User: The target is an anti-sigma factor antagonist, with this sequence: MSQGPRRLLRLETVDGVTVVSFVDTKIVTEEQIQEVGEQLYSLVEDEGHKSLLLNFGNVQYLSSAALGKLINLKKKVAAVKGKLKLCCIHPDLLEVFRITRLDQVFEIYPEEQTALDKF

My starting design is an 80-residue minibinder: SNFTIKELAEAILEVIEEYIEESDEELSEKLSEIYNNLKEYLDKLDDDDEDDEDLFEAALDTFLDAIDALYEYIFERRRR

Predicted starting complex, target first:
């Protein structure tokens, strides 16, 4: 059972919301970023999830390319009239969102339960 | 939900413009190049082109160059 494809996401369903956590603390290599993006997109395009909460509590670093995958994910979620929220982003990463105005693009919450209450 | 890539890109152009004047020459030149590329792309993008996946990805790649440059600047400022 543990010999399946490399899993980069952990999923949990809470009150109809798919809560996504990341296995790796750093998402930096081109291969990681591509695989994370593909697994996220598949949740929407192939598996039909429409309410996604991404929990970044385990993530210490995201490259700019990884942020691009999140922007594409938002576009795909919007295409199916879904909801995408982010939570638990460490302060160093959150500053990047503020400076680039991505904090106005994404709904970001300090804690998971706070985000869940808004779905 | 109301998502427009043009509004996002325009906001980021304003942020880049703010940092160009206060950055050292090397970063300022890099940000100016990224700014010009993104501005040119937005000027060519019309309403029908916003559904074009290939054009969206090209614009996003240019945008991510700007984020990457700003991310390095932020790390230098924090210095810990």
């Amino acid at each position: 059972m543990s010999q399946g494809p490399r899993r980069l996401l952990r999923l949990e369903t809470v009150d109809g919301v798919t809560v996504v956590s990341f296995v790796d603390t750093k998402i930096v290599t081109e291969e990681q970023i591509q695989e994370v993006g593909e697994q996220l997109y598949s949740l929407v395009e192939d598996e039909g999830h429409k309410s996604l909460l991404l929990n970044f509590g385990n993530v210490q670093y995201l490259s700019s390319a990884a942020l691009g995958k999140l922007i594409n994910l938002k576009k795909k979620v919007a295409a199916v009239k879904g909801k995408l929220k982010l939570c638990c982003i460490h302060p160093d990463l959150l500053e990047v969102f503020r400076i680039t105005r991505l904090d106005q693009v994404f709904e970001i919450y300090p804690e998971e339960q706070t985000a869940l209450d808004k779905f | 939900s109301n998502f427009t890539i043009k509004e996002l890109a325009e906001a980021i152009l304003e942020v880049i413009e703010e940092y160009i004047e206060e950055s050292d020459e090397e970063l300022s030149e890099k940000l100016s190049e990224i700014y010009n590329n993104l501005k040119e792309y937005l000027d060519k993008l019309d309403d029908d082109d916003e559904d074009d996946e290939d054009l969206f990805e090209a614009a996003l790649d240019t945008f991510l160059d700007a984020i990457d440059a700003l991310y390095e600047y932020i790390f230098e400022r924090r210095r810990r």

Where does it sit?

Reply: On a mostly helical site, formed by target residues from Ser64 to Ala78 and from Val96 to Val105, including Arg101 in a loop. All structures and outcomes here are computed, not measured.

User: What does F56W+I74L+R78K do? Binder Phe56 rests against target Lys75, Ile74 meets target Ile99, and Arg78 forms a salt bridge with target Glu95.

Reply: This mutant is a better predicted binder and becomes the parent, the base for further edits. Trp56, in helix 4, keeps target Lys75, adds Ile71 and hydrogen-bonds to Asn72. Binder Leu74 retains the old contact, while Lys78 loses the bridge. The larger indole and its NH probably help, though no edit is isolated.

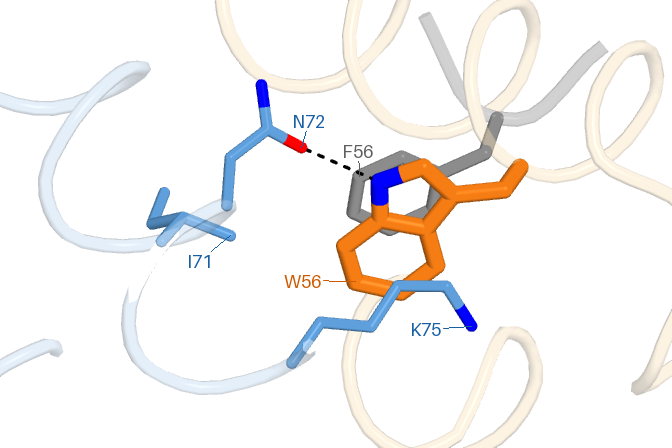
F56W beside target Ile71, Asn72 and Lys75, with the old side chain gray, the new one orange and target residues blue. Only one of the repeated predictions is pictured each time, with dashes for its possible hydrogen bonds; the text goes by what most predictions agree on, which may be fewer bonds.

User: And E14D+E57Q? Glu14 grazes target Gln104, and Glu57 grazes target Asn72.

Reply: The modelled interaction is about the same, so the parent stays. Asp14 brushes target Arg101 and Gln57 remains near target Asn72, contacts perhaps too slight to matter.

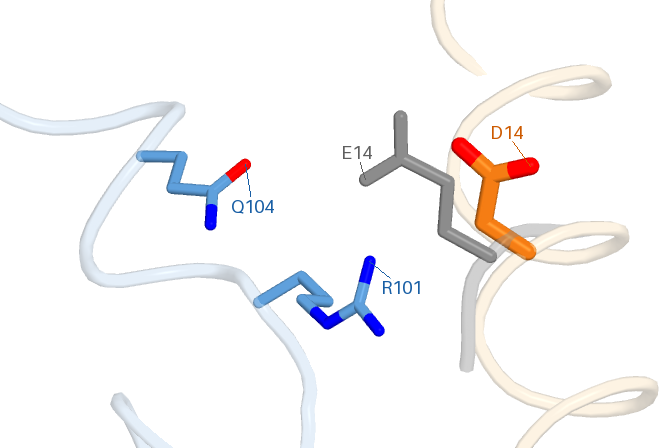
E14D with target Arg101 and Gln104.

User: What about E14N+L60P+K78S? Leu60 lies against target Ile71, while binder Glu14 and Lys78 make only glancing contacts.

Reply: It is a far poorer predicted binder and is dropped. No reliable placement emerges, so its contacts are unknown. Proline lacks a backbone NH and may disrupt helix 4, but the other edits could contribute.

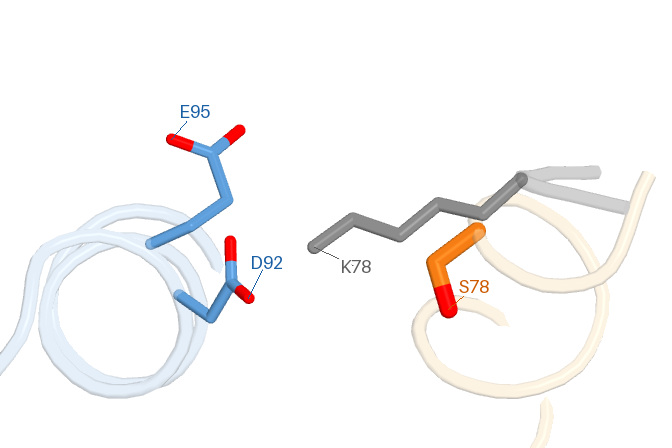
K78S laid onto the parent's pose, with target Asp92 and Glu95.

User: How does A11I+L64V fare? Ala11, in helix 1, just reaches target Arg101 and Val105, and Leu64, in helix 4, covers target Gly68.

Reply: The modelled interaction gets stronger, making this the parent. Ile11 now presses on both target residues, Val64 meets target Ser64 and Ala65, and binder Leu60 gains target Gly68 and Asn72. Isoleucine may fill a gap while the shorter valine lets its helix settle closer.

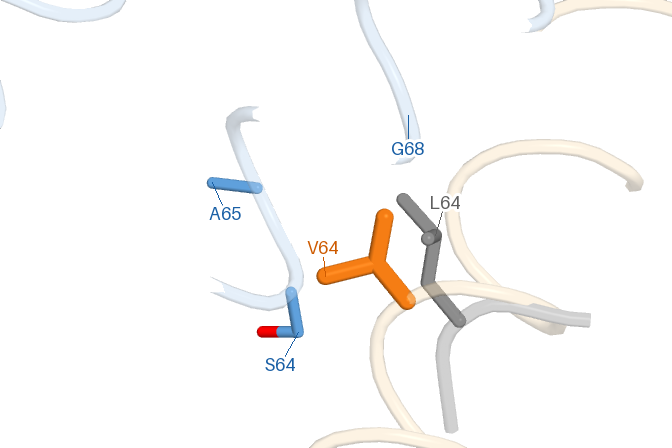
L64V with target Ser64, Ala65 and Gly68.

User: What of K44G+V64L+D68E? Lys44 has no lasting target contact, Val64 touches target Ser64 and Ala65, and Asp68 hydrogen-bonds to that serine.

Reply: This is a poorer predicted binder, and the parent stands. Leu64 returns to target Gly68, which binder Leu60 loses, and Glu68 gives up the hydrogen bond. Longer side chains may fit badly against these small target residues, and glycine could also loosen helix 2.

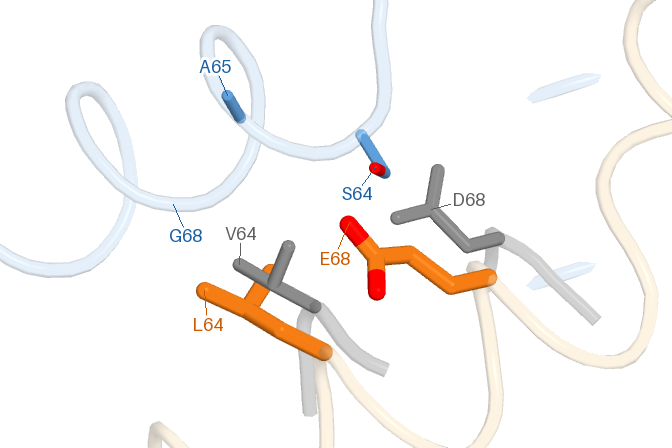
V64L+D68E with target Ser64, Ala65 and Gly68.

User: And F3G+Y71W? Phe3, in a loop, contacts target Ile71, Lys74 and Val105, with a backbone hydrogen bond to target Lys75. Binder Tyr71 touches target Ser63, Ser64 and Val96.

Reply: The modelled interaction gets weaker, so neither edit is kept. Gly3 makes no stable contact, Trp71 holds only target Val96, and binder Leu8 shifts from target Ile71 to Val105. Either the missing phenyl ring or the bulkier indole could be responsible.

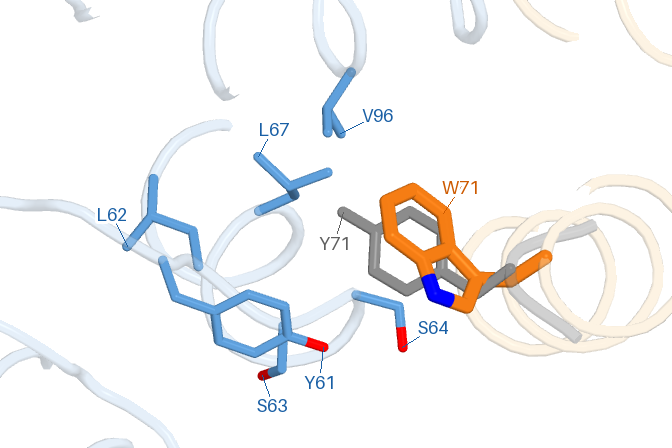
Y71W with target Ser63, Ser64, Leu67 and Val96.

User: What about E53D alone? Glu53 has no persistent target contact in the parent.

Reply: Predicted binding is essentially unchanged, and the parent is retained. Asp53 also lacks a partner, which may be why shortening this acid matters little. Elsewhere, binder Glu14 gains target Arg101 and binder Ile11 loses target Val105.

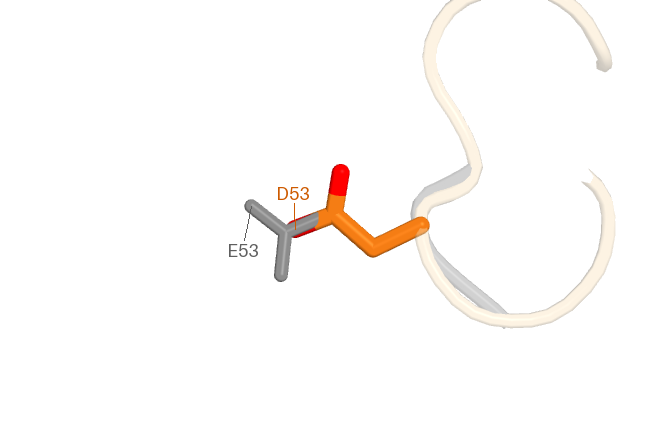
E53D, with no target residue near enough to draw.

User: What happens with E14L+L60R? Glu14 skims target Arg101, and Leu60 sits against target Gly68, Ile71 and Asn72.

Reply: The modelled interaction gets much weaker, and the mutant is set aside. Leu14 still only skims its neighbor, Arg60 loses target Ile71, and binder Ile11 loses target Val105. The likely cost is placing a charge where leucine provides close nonpolar packing.

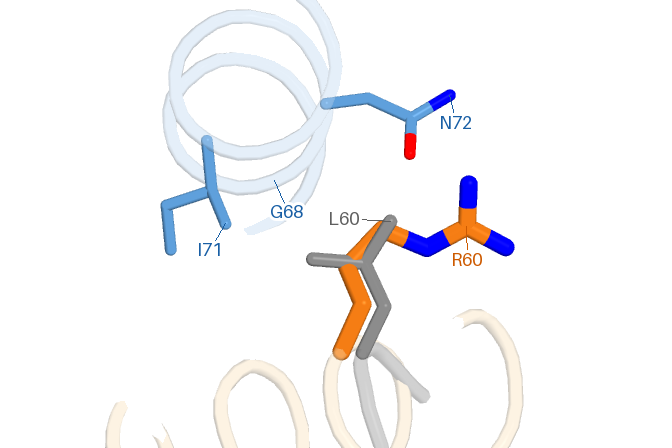
L60R with target Gly68, Ile71 and Asn72.

User: And E50Q+L60F+K78R? Leu60 has those same partners, while Glu50 grazes target Lys75 and Lys78 grazes target Glu95.

Reply: A far poorer predicted binder results, so the parent remains. The mutant cannot be placed with confidence. A rigid ring may not fit over target Gly68, suggesting that shape matters here as well as hydrophobicity, though the edit is not tested alone.

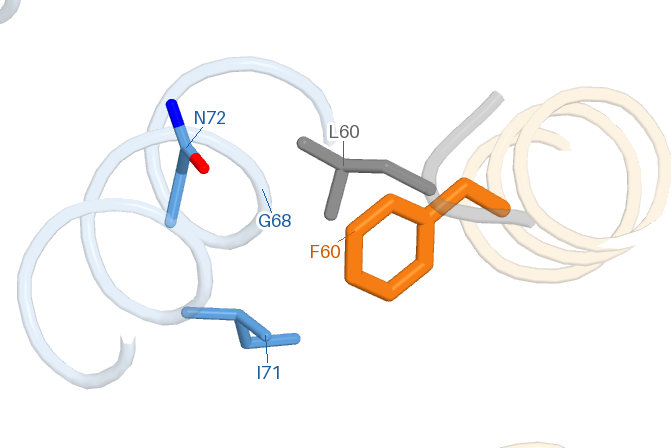
L60F with target Gly68, Ile71 and Asn72.

User: How about E18P+Y19W+E57P? Glu18 makes a salt bridge with target Arg101, Tyr19 leans on target Ile99, and Glu57 brushes target Asn72.

Reply: The modelled interaction holds about level, and the edits are not adopted. The bridge disappears, Trp19 and Pro57 have no regular partners, and binder Phe3 loses target Val105. The contacts do not explain why these losses, and prolines in helices, cost so little.

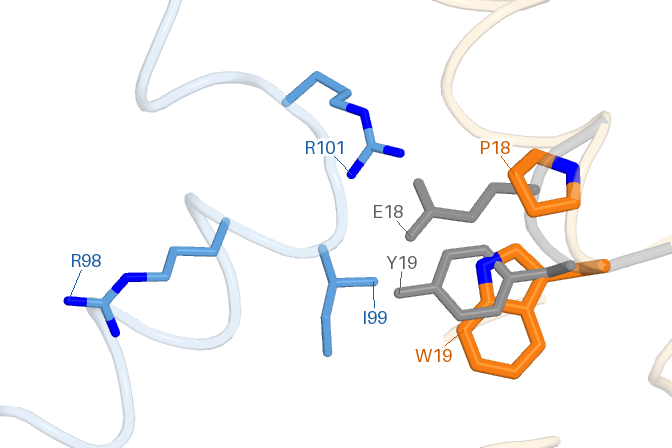
E18P+Y19W with target Arg98, Ile99 and Arg101.

User: What does F3N do alone? Phe3 lies against target Ile71, Lys74 and Val105, with its backbone bond to target Lys75.

Reply: It gives a much poorer predicted binder and is discarded. Asn3 keeps none of these contacts, and gains elsewhere, including a salt bridge from binder Glu53 to target Lys75, do not compensate. The ring probably anchors the loop on a nonpolar patch that a small amide cannot cover.

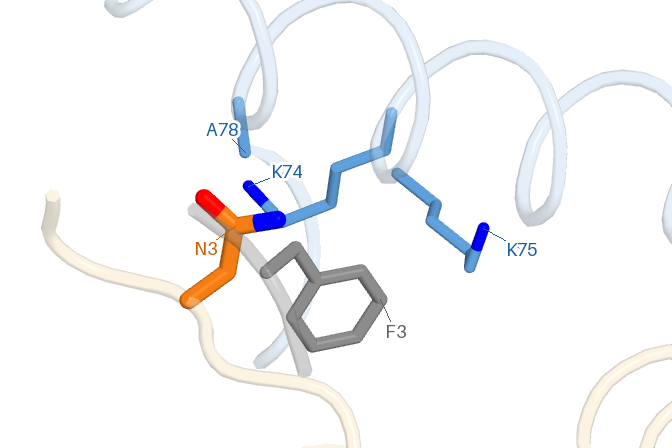
F3N, with the parent laid onto the new pose, near target Lys74, Lys75 and Ala78.

User: And Y71F? Tyr71, in helix 4, touches target Ser63, Ser64 and Val96.

Reply: The modelled interaction gets stronger, and this mutant becomes the parent. Phe71 keeps target Ser64 and Val96, leaves Ser63, and adds Leu67 and Thr100. Only a hydroxyl is removed, which plausibly lets the ring settle into a largely nonpolar hollow without burying a polar group.

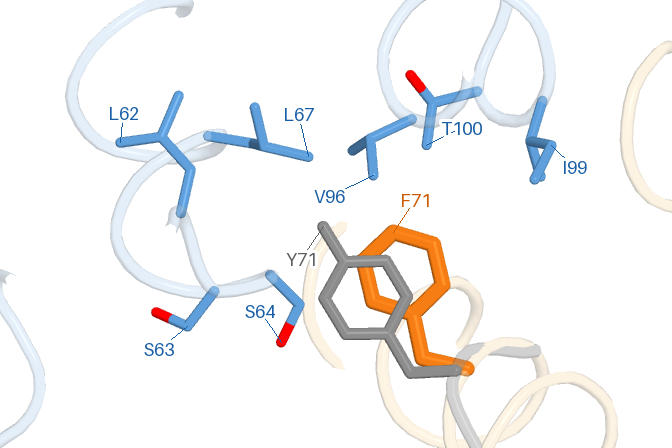
Y71F with target Ser63, Ser64, Leu67, Val96 and Thr100.

User: What about F3E+D68A+F75H? Phe3 holds its patch around target Ile71, Asp68 hydrogen-bonds to target Ser64, and Phe75 rests on target Ile99.

Reply: This is a far poorer predicted binder, so the parent stays. Glu3 and His75 lose their hold, and Ala68 cannot make the side-chain hydrogen bond. Given F3N, losing binder Phe3 may be enough, although the other losses could add to it.

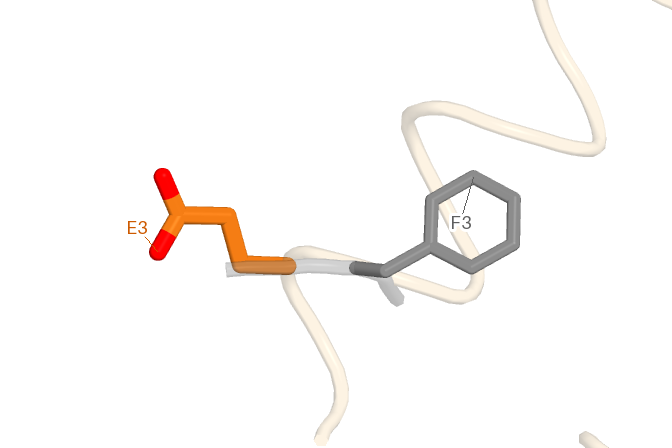
F3E, with the parent laid onto the new pose and no target residue near enough to draw.

User: How does F71I+Y73F fare? Phe71 contacts target Ser64, Leu67, Val96 and Thr100, while binder Tyr73 has no lasting target contact.

Reply: The modelled interaction gets far weaker, and neither edit carries forward. Binder Ile71 keeps only target Thr100, and Phe73 stays unengaged. A new salt bridge from Lys78 to target Glu95 does not rescue it. The shorter, branched isoleucine probably cannot fill the ring's space.

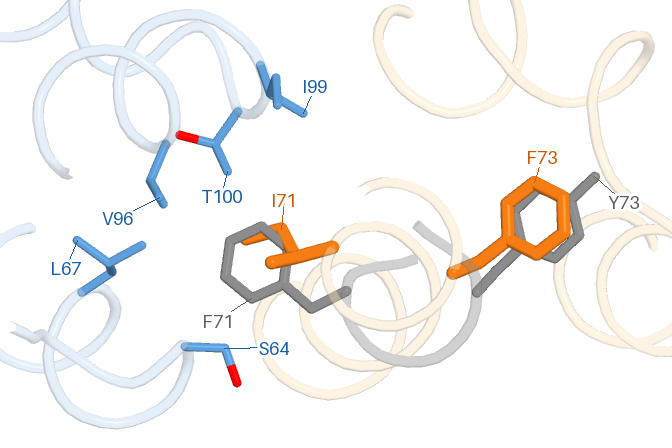
F71I+Y73F with target Ser64, Leu67, Val96, Ile99 and Thr100.

User: And E53D+L70I+Y73F? Of these binder residues, only Leu70 reaches the target, lightly, at Ile99.

Reply: There is no real change in predicted binding, and the parent is kept. None of the new side chains engages the target consistently. Y73F appears tolerated, pointing to F71I as the previous mutant's problem.

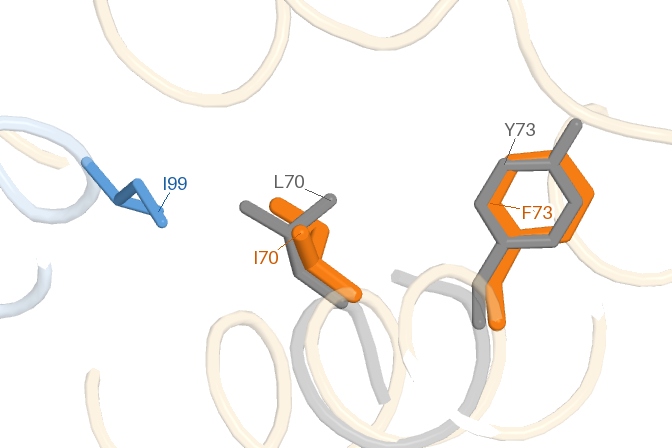
L70I+Y73F with target Ile99.

User: What of E10K+E57Q? Glu10 has no regular target partner, and Glu57 grazes target Asn72.

Reply: The modelled interaction stays much the same, leaving the parent in place. Neither Lys10 nor Gln57 holds a target contact, so even the charge reversal seems too peripheral to count.

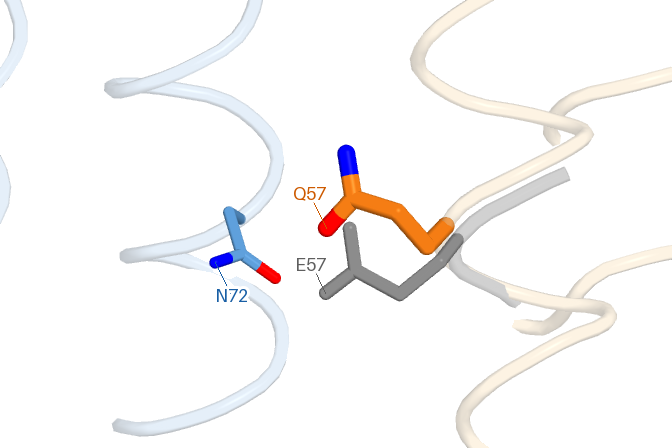
E57Q with target Asn72.

User: And D52N+F71I? Asp52, in a loop, has no stable target contact, and Phe71 spans target Ser64, Leu67, Val96 and Thr100.

Reply: The mutant is a much poorer predicted binder and is dropped. Asn52 remains unengaged, binder Ile71 holds only target Val96, and binder Phe3 loses its backbone bond to target Lys75. Losing the ring at binder position 71 is again the likely cause.

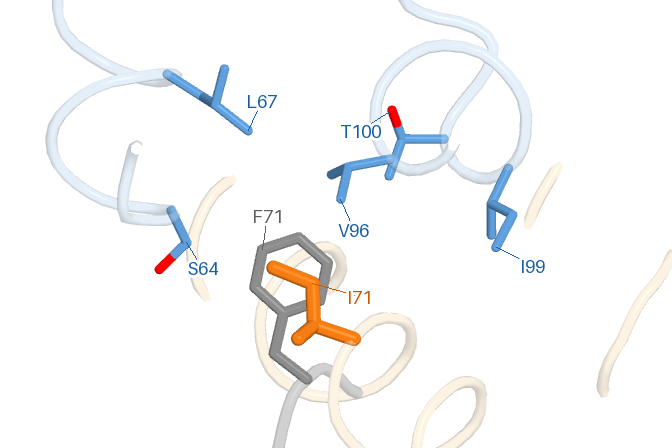
F71I with target Ser64, Leu67, Val96, Ile99 and Thr100.

User: Which design comes out best overall?

Reply: The current parent, carrying A11I+F56W+L64V+Y71F+I74L+R78K, is a far better predicted binder than the start, with a confidently modelled interface. Its sequence is: SNFTIKELAEIILEVIEEYIEESDEELSEKLSEIYNNLKEYLDKLDDDDEDDEDLWEAALDTFVDAIDALFEYLFERKRR

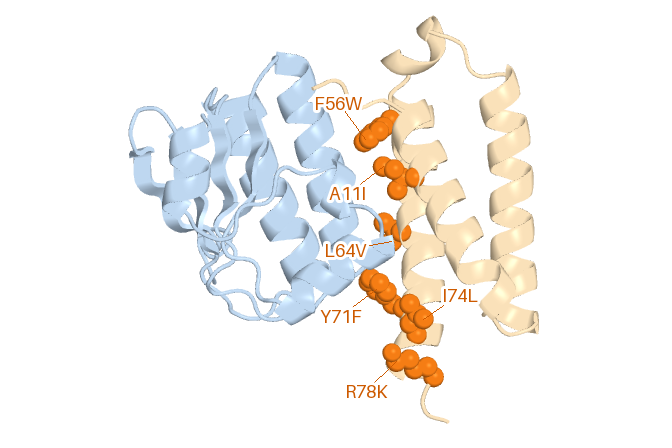
The final complex, with the target pale blue, the binder pale orange and side chains that differ from the start as orange spheres.

User: What does this target want from a binder?

Reply: The predictions favor closely fitted nonpolar side chains. Single edits best support binder Phe3, against target Ile71, Lys74 and Val105, and binder Phe71, against target Ser64, Leu67, Val96 and Thr100.

Combined edits suggest more along helix 4: Trp56 for packing and a hydrogen bond to target Asn72, Leu60 over target Gly68 and Ile71, a compact Val64 beside target Ala65, and a short Asp68 to hydrogen-bond with target Ser64. Binder Leu74 and Phe75 cover target Ile99. Binder Ile11 is less certain, as its packing does not persist in the final model.

Binder positions 10, 53, 57 and 73 appear tolerant of the edits tried. The predictions argue against small or polar residues at binder position 3, and probably against proline, arginine or phenylalanine at 60 and isoleucine at 71, where phenylalanine also outdoes tyrosine.